# Substitutions in a nanobody designed against LSm8

The target is U6 snRNA-associated Sm-like protein LSm8 from Neocallimastigaceae.

Target sequence: MANLQDYVDQHISVITNDGRVIIGVLKGYDQATNIILEHSVERIFRPTEGVESSELGLHIIRGDNIAIVGQIDVEEDESIDWSLVQANPILPVNYNLK

Starting nanobody, numbered sequentially along the chain: EVQLVESGGGLVQAGGSLRLSCVASGINVEDDGLAWYRQPPGNERDWVATIFDTLPAYADSVKGRFTVSRDNAKNTLYLQMNSLEPEDTATYYCWDHDNKIWGQGTLVTVSS

Co-folded model of the target and the binder:
């Protein structure tokens, strides 16, 4: 069972319900699982081009938009040349919005 | 139209305190993620502190010295700055994360 307190000041990866992949340093969270990330980057996966990185800086992710949270192995993550990684983006889960 | 207006900056001696205010219009401060940033002379804007819902968060450089808070009745975000150091000299900006809007800034100068 993941405990967000263990992730404070650690690099984490967040996958949102709309399919975004956001990496950043966890600076805070609350009981609704709203989180604040610093030095955050969105990774945009594309099937025919390398991963595009978009710097977001400080970023707030509302708890109701979080699908997955995981800790990142920074050394391994930095060893990957993301410009060479091609993959399909994650599809959003949106059944009741209109 | 969303607007953020900062005030409370000025000249203060090292070790002193200041409280900055950011008055919002067009939003309710209780609904949005709000942050303080600062831009030291000749440098990029740096994150200082954020408040969303009941959650505050702080940059390591200000943790323990600065406190972010808000007054929902006055629709105002605050930054209480204690134990100020010359390195805290900067223009301080209020930022609304949800609307991507900056205030115009208030200058804080900390003399040694």
């Amino acid at each position: 069972m993941a405990n967000l307190q263990d992730y404070v000041d650690q690099h984490i990866s967040v996958i949102t319900n709309d399919g975004r992949v956001i990496i950043g340093v966890l600076k805070g969270y609350d009981q609704a699982t709203n989180i604040i990330l610093e030095h955050s980057v969105e990774r945009i996966f594309r099937p025919t081009e390398g991963v595009e990185s978009s710097e977001l800086g400080l970023h707030i992710i509302r708890g109701d938009n979080i699908a997955i949270v995981g800790q990142i192995d920074v050394e391994e993550d930095e060893s990957i040349d993301w410009s060479l990684v091609q993959a399909n983006p994650i599809l959003p889960v949106n059944y009741n919005l209109k | 139209e969303v607007q953020l207006v900062e005030s409370g900056g000025g000249l203060v001696q090292a070790g002193g305190s200041l409280r900055l205010s950011c008055v919002a219009s067009g939003i309710n401060v209780e609904d949005d993620g709000l942050a303080w940033y600062r831009q030291p002379p000749g440098n990029e804007r740096d994150w200082v502190a954020t408040i969303f819902d009941t959650l505050p968060a702080y940059a390591d450089s200000v943790k323990g010295r600065f406190t972010v808070s808000r007054d929902n009745a006055k629709n105002t975000l605050y930054l209480q700055m204690n134990s100020l150091e010359p390195e805290d000299t900067a223009t301080y900006y209020c930022w609304d994360h949800d609307n991507k809007i900056w205030g115009q800034g208030t200058l804080v100068t900390v003399s040694s």

Nothing here is measured in the lab: the structures are computed, and every effect is judged from the predicted interface.

## T50L

T50L is predicted to strengthen binding. The nanobody's Thr50, in CDR2, rests against the target's Ile36, Leu58 and Ile60, and leucine keeps those partners. The patch is aliphatic, so replacing a polar hydroxyl with more hydrocarbon probably improves the match. Elsewhere, framework Trp47 gains a hydrogen bond to target Glu38, while His97 in CDR3 loses one to the backbone of target Ile60. This mutant becomes the incumbent, the design to beat.

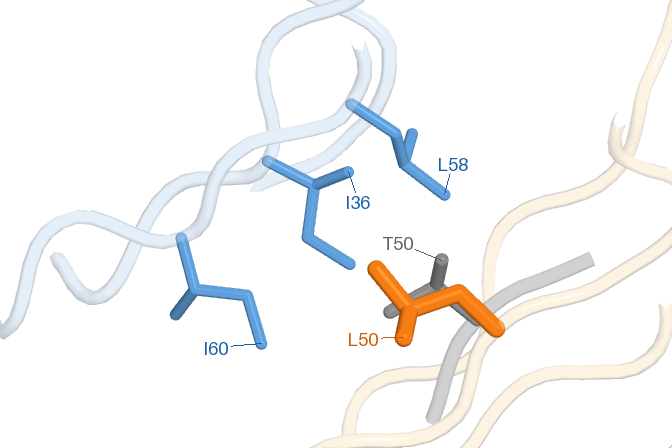
T50L beside Ile36, Leu58 and Ile60, with the old side chain in gray, the new one in orange and target residues in blue. Throughout, dashed lines are the polar contacts of just the one model drawn; some don't hold up in repeat predictions, and the text doesn't count them.

## L50Y + D98S

This pair is predicted to weaken binding sharply, and no reliable complex emerges. Tyrosine may be too bulky for the aliphatic patch under Leu50, while serine cannot maintain the salt bridge from Asp98 in CDR3 to target Arg62. Either could be responsible, and the incumbent stays.

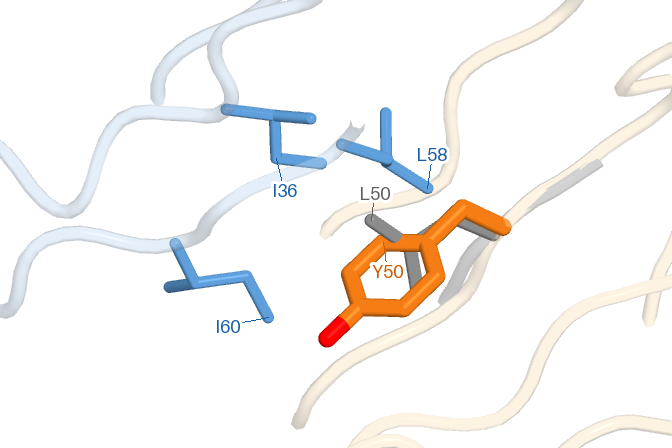
L50Y with target Ile36, Leu58 and Ile60.

## L50F + L55H

Predicted binding is again much weaker with L50F + L55H, and the nanobody's placement is uncertain. In the incumbent, Leu55 of CDR2 lies against target Gly28, Tyr29 and Ile36. Histidine makes that contact more polar, while phenylalanine puts a rigid ring at position 50. Both could disturb the fit, and neither is kept.

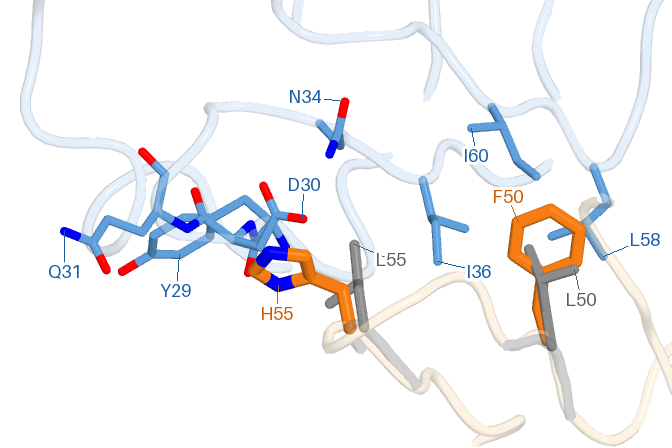
L50F + L55H laid onto the earlier design's pose, with target Tyr29, Asp30, Gln31, Asn34, Ile36, Leu58 and Ile60.

## N28T + D53N

N28T + D53N leaves predicted binding essentially unchanged. Position 28, in CDR1, has no persistent target contact with either side chain. In CDR2, Asp53 sits near the like-charged Asp30 of the target, whereas the neutral asparagine just grazes target Asn34. Removing that repulsion sounds helpful but brings no net gain, and Trp47 loses its hydrogen bond to target Glu38. The incumbent stands.

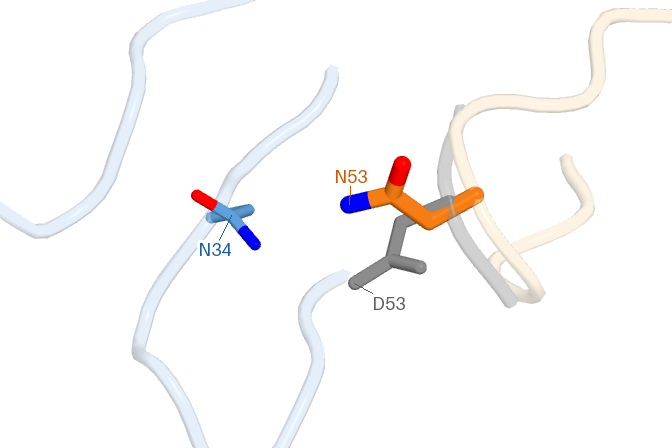
D53N next to target Asn34.

## L50T + T54E

A large loss of binding is predicted for L50T + T54E, with no dependable pose. Returning to threonine gives up leucine's fit against target Ile36, Leu58 and Ile60, but the starting design has Thr50 and still docks. That points to T54E as a contributor, although Thr54 has no steady contact to lose. Perhaps a further acid beside the nanobody's Asp53 is unwelcome near target Asp30. The pair is dropped.

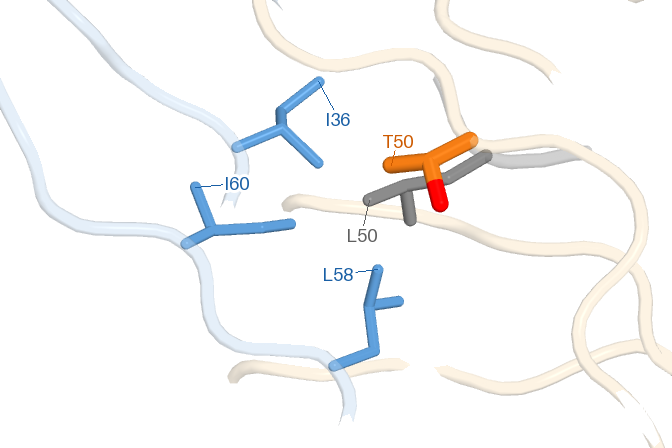
L50T with target Ile36, Leu58 and Ile60.

## D53Y

On its own, D53Y is predicted to weaken binding. Tyrosine removes the like-charge approach to target Asp30 but only brushes Asp30, Asn34 and Arg62, so the ring seems to find no firm seat in this setting. Framework Lys63 gains a salt bridge to target Asp9, and Trp47 loses its hydrogen bond to target Glu38. The T50L design remains the incumbent.

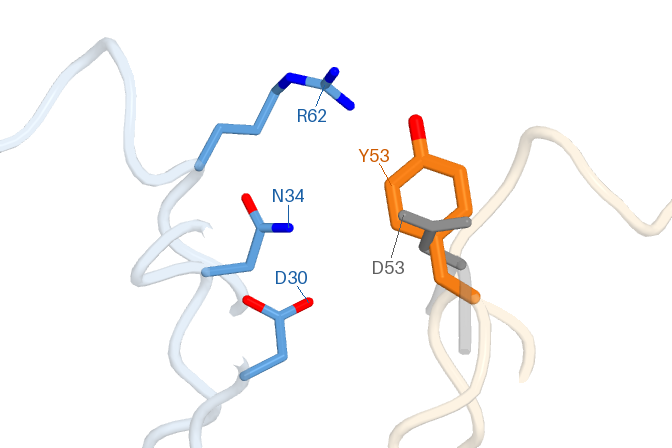
D53Y among target Asp30, Asn34 and Arg62.

## F52N + L55F

With F52N + L55F, predicted binding weakens drastically and the complex cannot be placed with confidence. Phe52 of CDR2 had covered target Asn34, Ile60 and Arg62, and asparagine offers much less nonpolar surface. Phenylalanine at 55 may meanwhile fit poorly over target Gly28, Tyr29 and Ile36. The effects cannot be separated, and both substitutions are discarded.

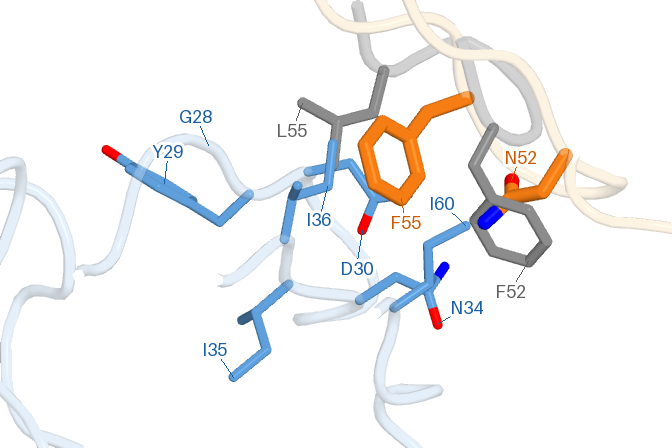
F52N + L55F with target Gly28, Tyr29, Asp30, Asn34, Ile35, Ile36 and Ile60.

## F52W

F52W alone is predicted to weaken binding severely, leaving no trustworthy pose. Tryptophan keeps the aromatic character of Phe52 but enlarges it, which suggests that room beside target Asn34, Ile60 and Arg62 is limited. The incumbent is unchanged.

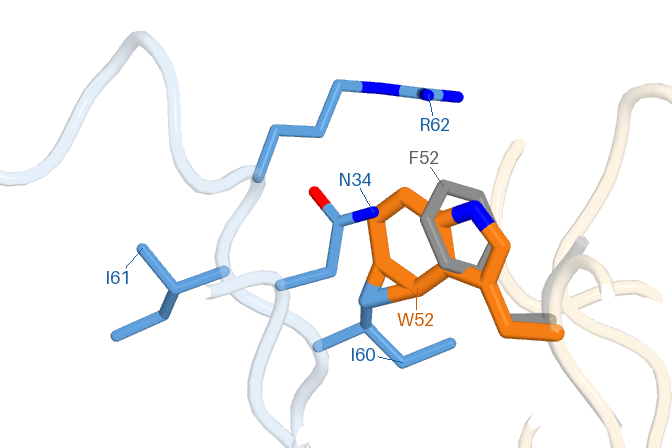
F52W with target Asn34, Ile60, Ile61 and Arg62.

## F52V + K100D

Stronger binding is predicted for F52V + K100D. Valine keeps contact with target Ile60 and Arg62 and exchanges Asn34 for Ile36. Around it, the backbone of Asp31 in CDR1 gains a hydrogen bond to target Arg62, Leu55 reaches target Asp30, and His97 recovers its bond to the target's Ile60 backbone. Framework Asp60 also no longer sits near target Asp9.

A smaller residue at 52 may let the loops settle closer. Position 100, in CDR3, makes no lasting contact before or after, but its charge reversal could still contribute. Both substitutions pass into the new incumbent.

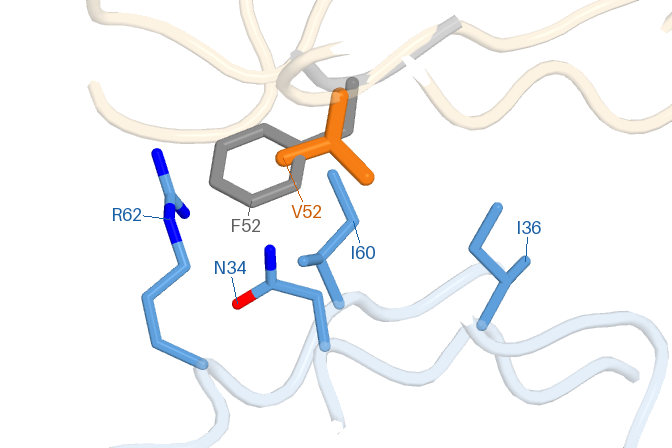
F52V with target Asn34, Ile36, Ile60 and Arg62.

## D31W + A57F

D31W + A57F is predicted to weaken binding. Phenylalanine at 57, in CDR2, adds target Gly28 to the Ile36 contact that alanine made, and neighboring Tyr58 gains a backbone hydrogen bond to target Lys27. However, Trp31 finds no stable partner, and the backbone bond from that position to target Arg62 disappears. Val52 also loses Arg62, and framework Tyr37 loses target Leu58. The nanobody seems to shift toward one edge of the site at the expense of the rest, and the incumbent holds.

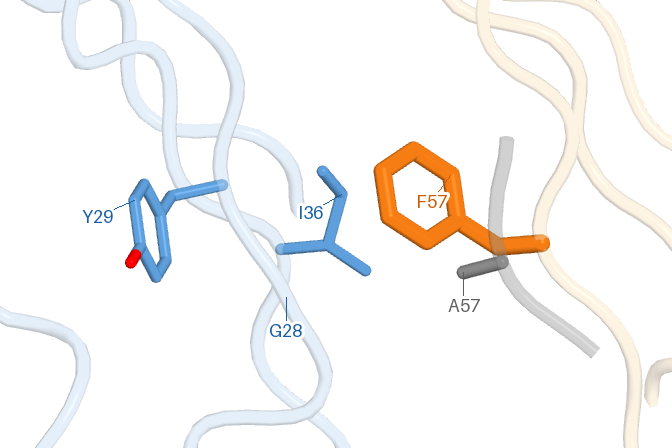
A57F with target Gly28, Tyr29 and Ile36.

## V52L + D53N

Predicted binding is about the same with V52L + D53N. Leucine retains target Ile60 and picks up Asn34 while giving up Ile36 and Arg62. Asn53 removes the repulsion with target Asp30 but only skims Asp30 and Asn34. Position 52 appears to tolerate another aliphatic residue, though offsetting effects are possible. Neither substitution is adopted.

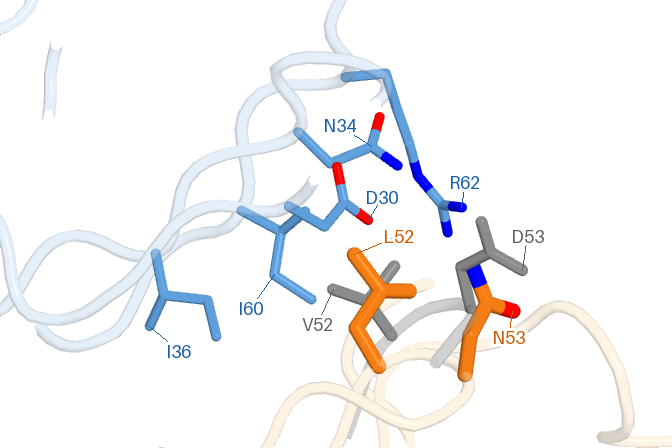
V52L + D53N with target Asp30, Asn34, Ile36, Ile60 and Arg62.

## D53Y + P56T

Together, D53Y + P56T are predicted to strengthen binding. In place of an aspartate near target Asp30, Tyr53 now lies against target Asn34 and hydrogen-bonds to Arg62. Thr56 lightly touches target Ile36, where proline had no consistent contact. Leu55 extends to target Asn34 and Ile35, while Val52 lets go of Ile36 and Arg62.

Recall that D53Y was unfavorable with Phe52, Pro56 and Lys100 in place. The smaller Val52, or a CDR2 backbone freed of proline, may now allow the ring to seat, but no mutant distinguishes these explanations. This design takes over as the incumbent.

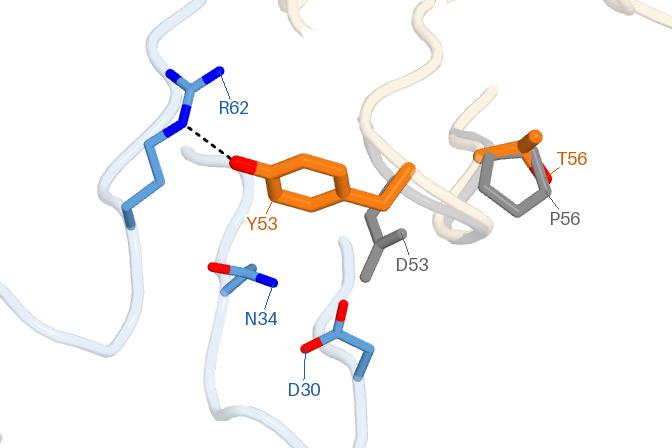
D53Y + P56T with target Asp30, Asn34 and Arg62.

## V52I

V52I makes no appreciable difference to predicted binding. Isoleucine keeps valine's contact with target Ile60 and reaches Arg62, while Leu55 loses target Ile35. The extra carbon seems to be accommodated without profit, so Val52 stays.

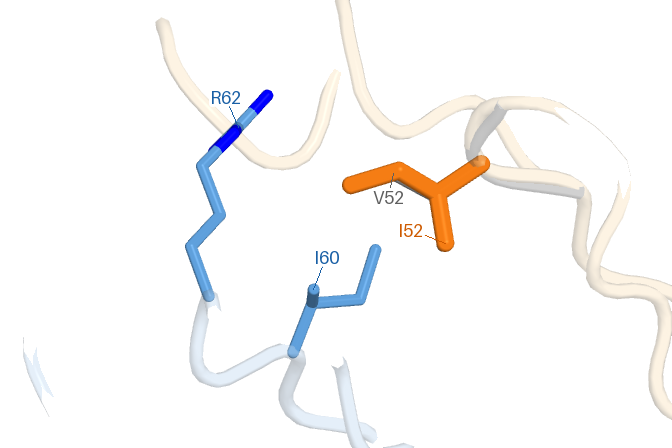
V52I with target Ile60 and Arg62.

## D31W + G33V

Binding is predicted to be far weaker with D31W + G33V, and no convincing pose remains. In the incumbent's CDR1, Asp31 makes its backbone bond to target Arg62, and Gly33 just reaches target Ile60 and Arg62. The earlier D31W mutant still docked, so valine may add a clash or strain the loop, although the background also differs. The pair is set aside.

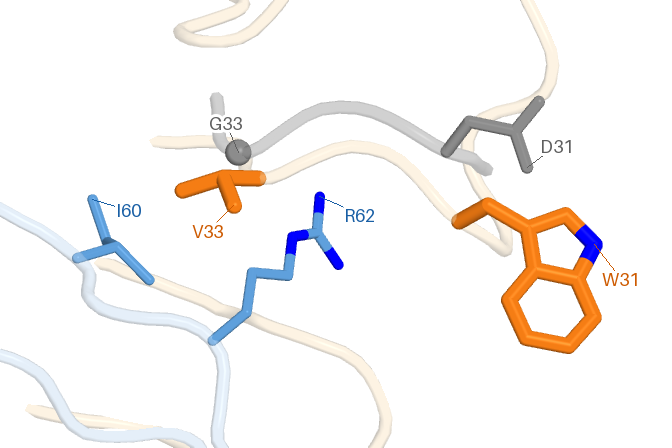
D31W + G33V with target Ile60 and Arg62.

## V52W + W95I

V52W + W95I is predicted to weaken binding greatly. Trp52 spreads over target Asn34, Ile60, Ile61 and Arg62, where valine met only Ile60. Yet Asp31 loses its backbone bond to Arg62, and Leu55 loses target Asn34 and Ile35. In CDR3, Ile95 gives up tryptophan's light touch on target Leu58, which His97 now contacts.

A big ring at 52 probably displaces its neighbors, consistent with F52W, though W95I may share the blame. Broader contact by one residue need not improve the whole interface, and the incumbent is retained.

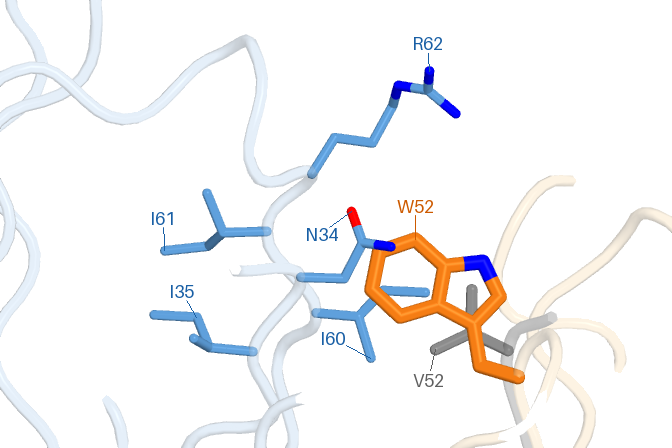
V52W with target Asn34, Ile35, Ile60, Ile61 and Arg62.

## L50R + A57P

For L50R + A57P, the prediction is much weaker binding and an unresolved pose. Arginine brings a charge to the patch formed by target Ile36, Leu58 and Ile60. Proline, replacing an alanine that rests on Ile36, could distort the backbone. Either might suffice, and neither is carried forward.

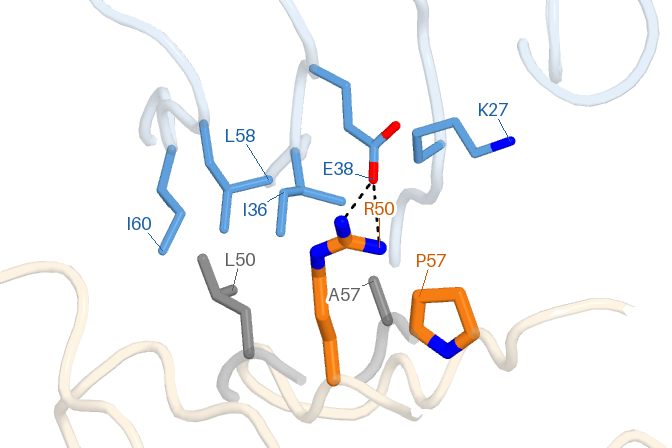
L50R + A57P with target Lys27, Ile36, Glu38, Leu58 and Ile60.

## The final design

The best design carries T50L + F52V + D53Y + P56T + K100D. It is predicted to bind much more strongly than the starting nanobody, with a confidently modelled interface.

Final sequence: EVQLVESGGGLVQAGGSLRLSCVASGINVEDDGLAWYRQPPGNERDWVALIVYTLTAYADSVKGRFTVSRDNAKNTLYLQMNSLEPEDTATYYCWDHDNDIWGQGTLVTVSS

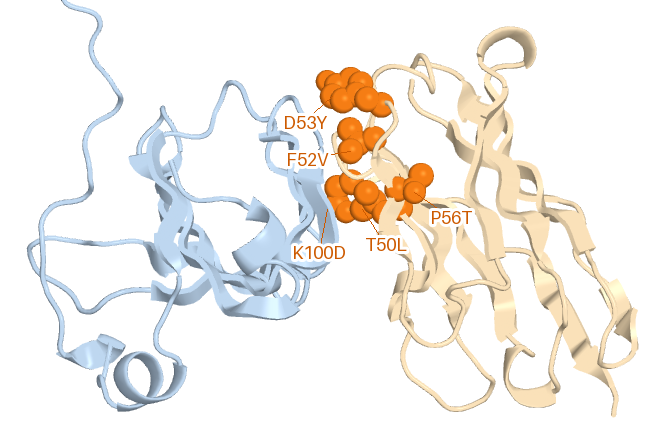
The whole final complex, with the target in pale blue, the nanobody in pale orange and the side chains that differ from the start as orange spheres.

## What this target wants from a binder

The predictions favor moderately sized aliphatic side chains over the target's Ile36, Leu58 and Ile60. On the nanobody, that means leucine at 50 and valine or isoleucine at 52, with leucine apparently tolerated there too. Leu55 spans target Gly28 to Asp30 and Asn34 to Ile36, while Ala57, Tyr37 and Trp47 complete the nonpolar cover.

Polar contacts surround this core. Target Arg62 engages Asp98, Tyr53 and the backbone of Asp31. His97 hydrogen-bonds to target His59 and the Ile60 backbone, Trp47 bonds to target Glu38, and Asp60 pairs with target Lys27. Tyrosine at 53 is favored only in the design that also has Val52, Thr56 and Asp100, and simply neutralizing Asp53 shows no benefit in the pairs tried.

The clearest thing to avoid is tryptophan at 52. The predictions also disfavor aromatic residues or arginine at 50, rings at 55, glutamate at 54, phenylalanine or proline at 57, and added bulk at 31 and 33, though these warnings rest on paired substitutions and are less certain.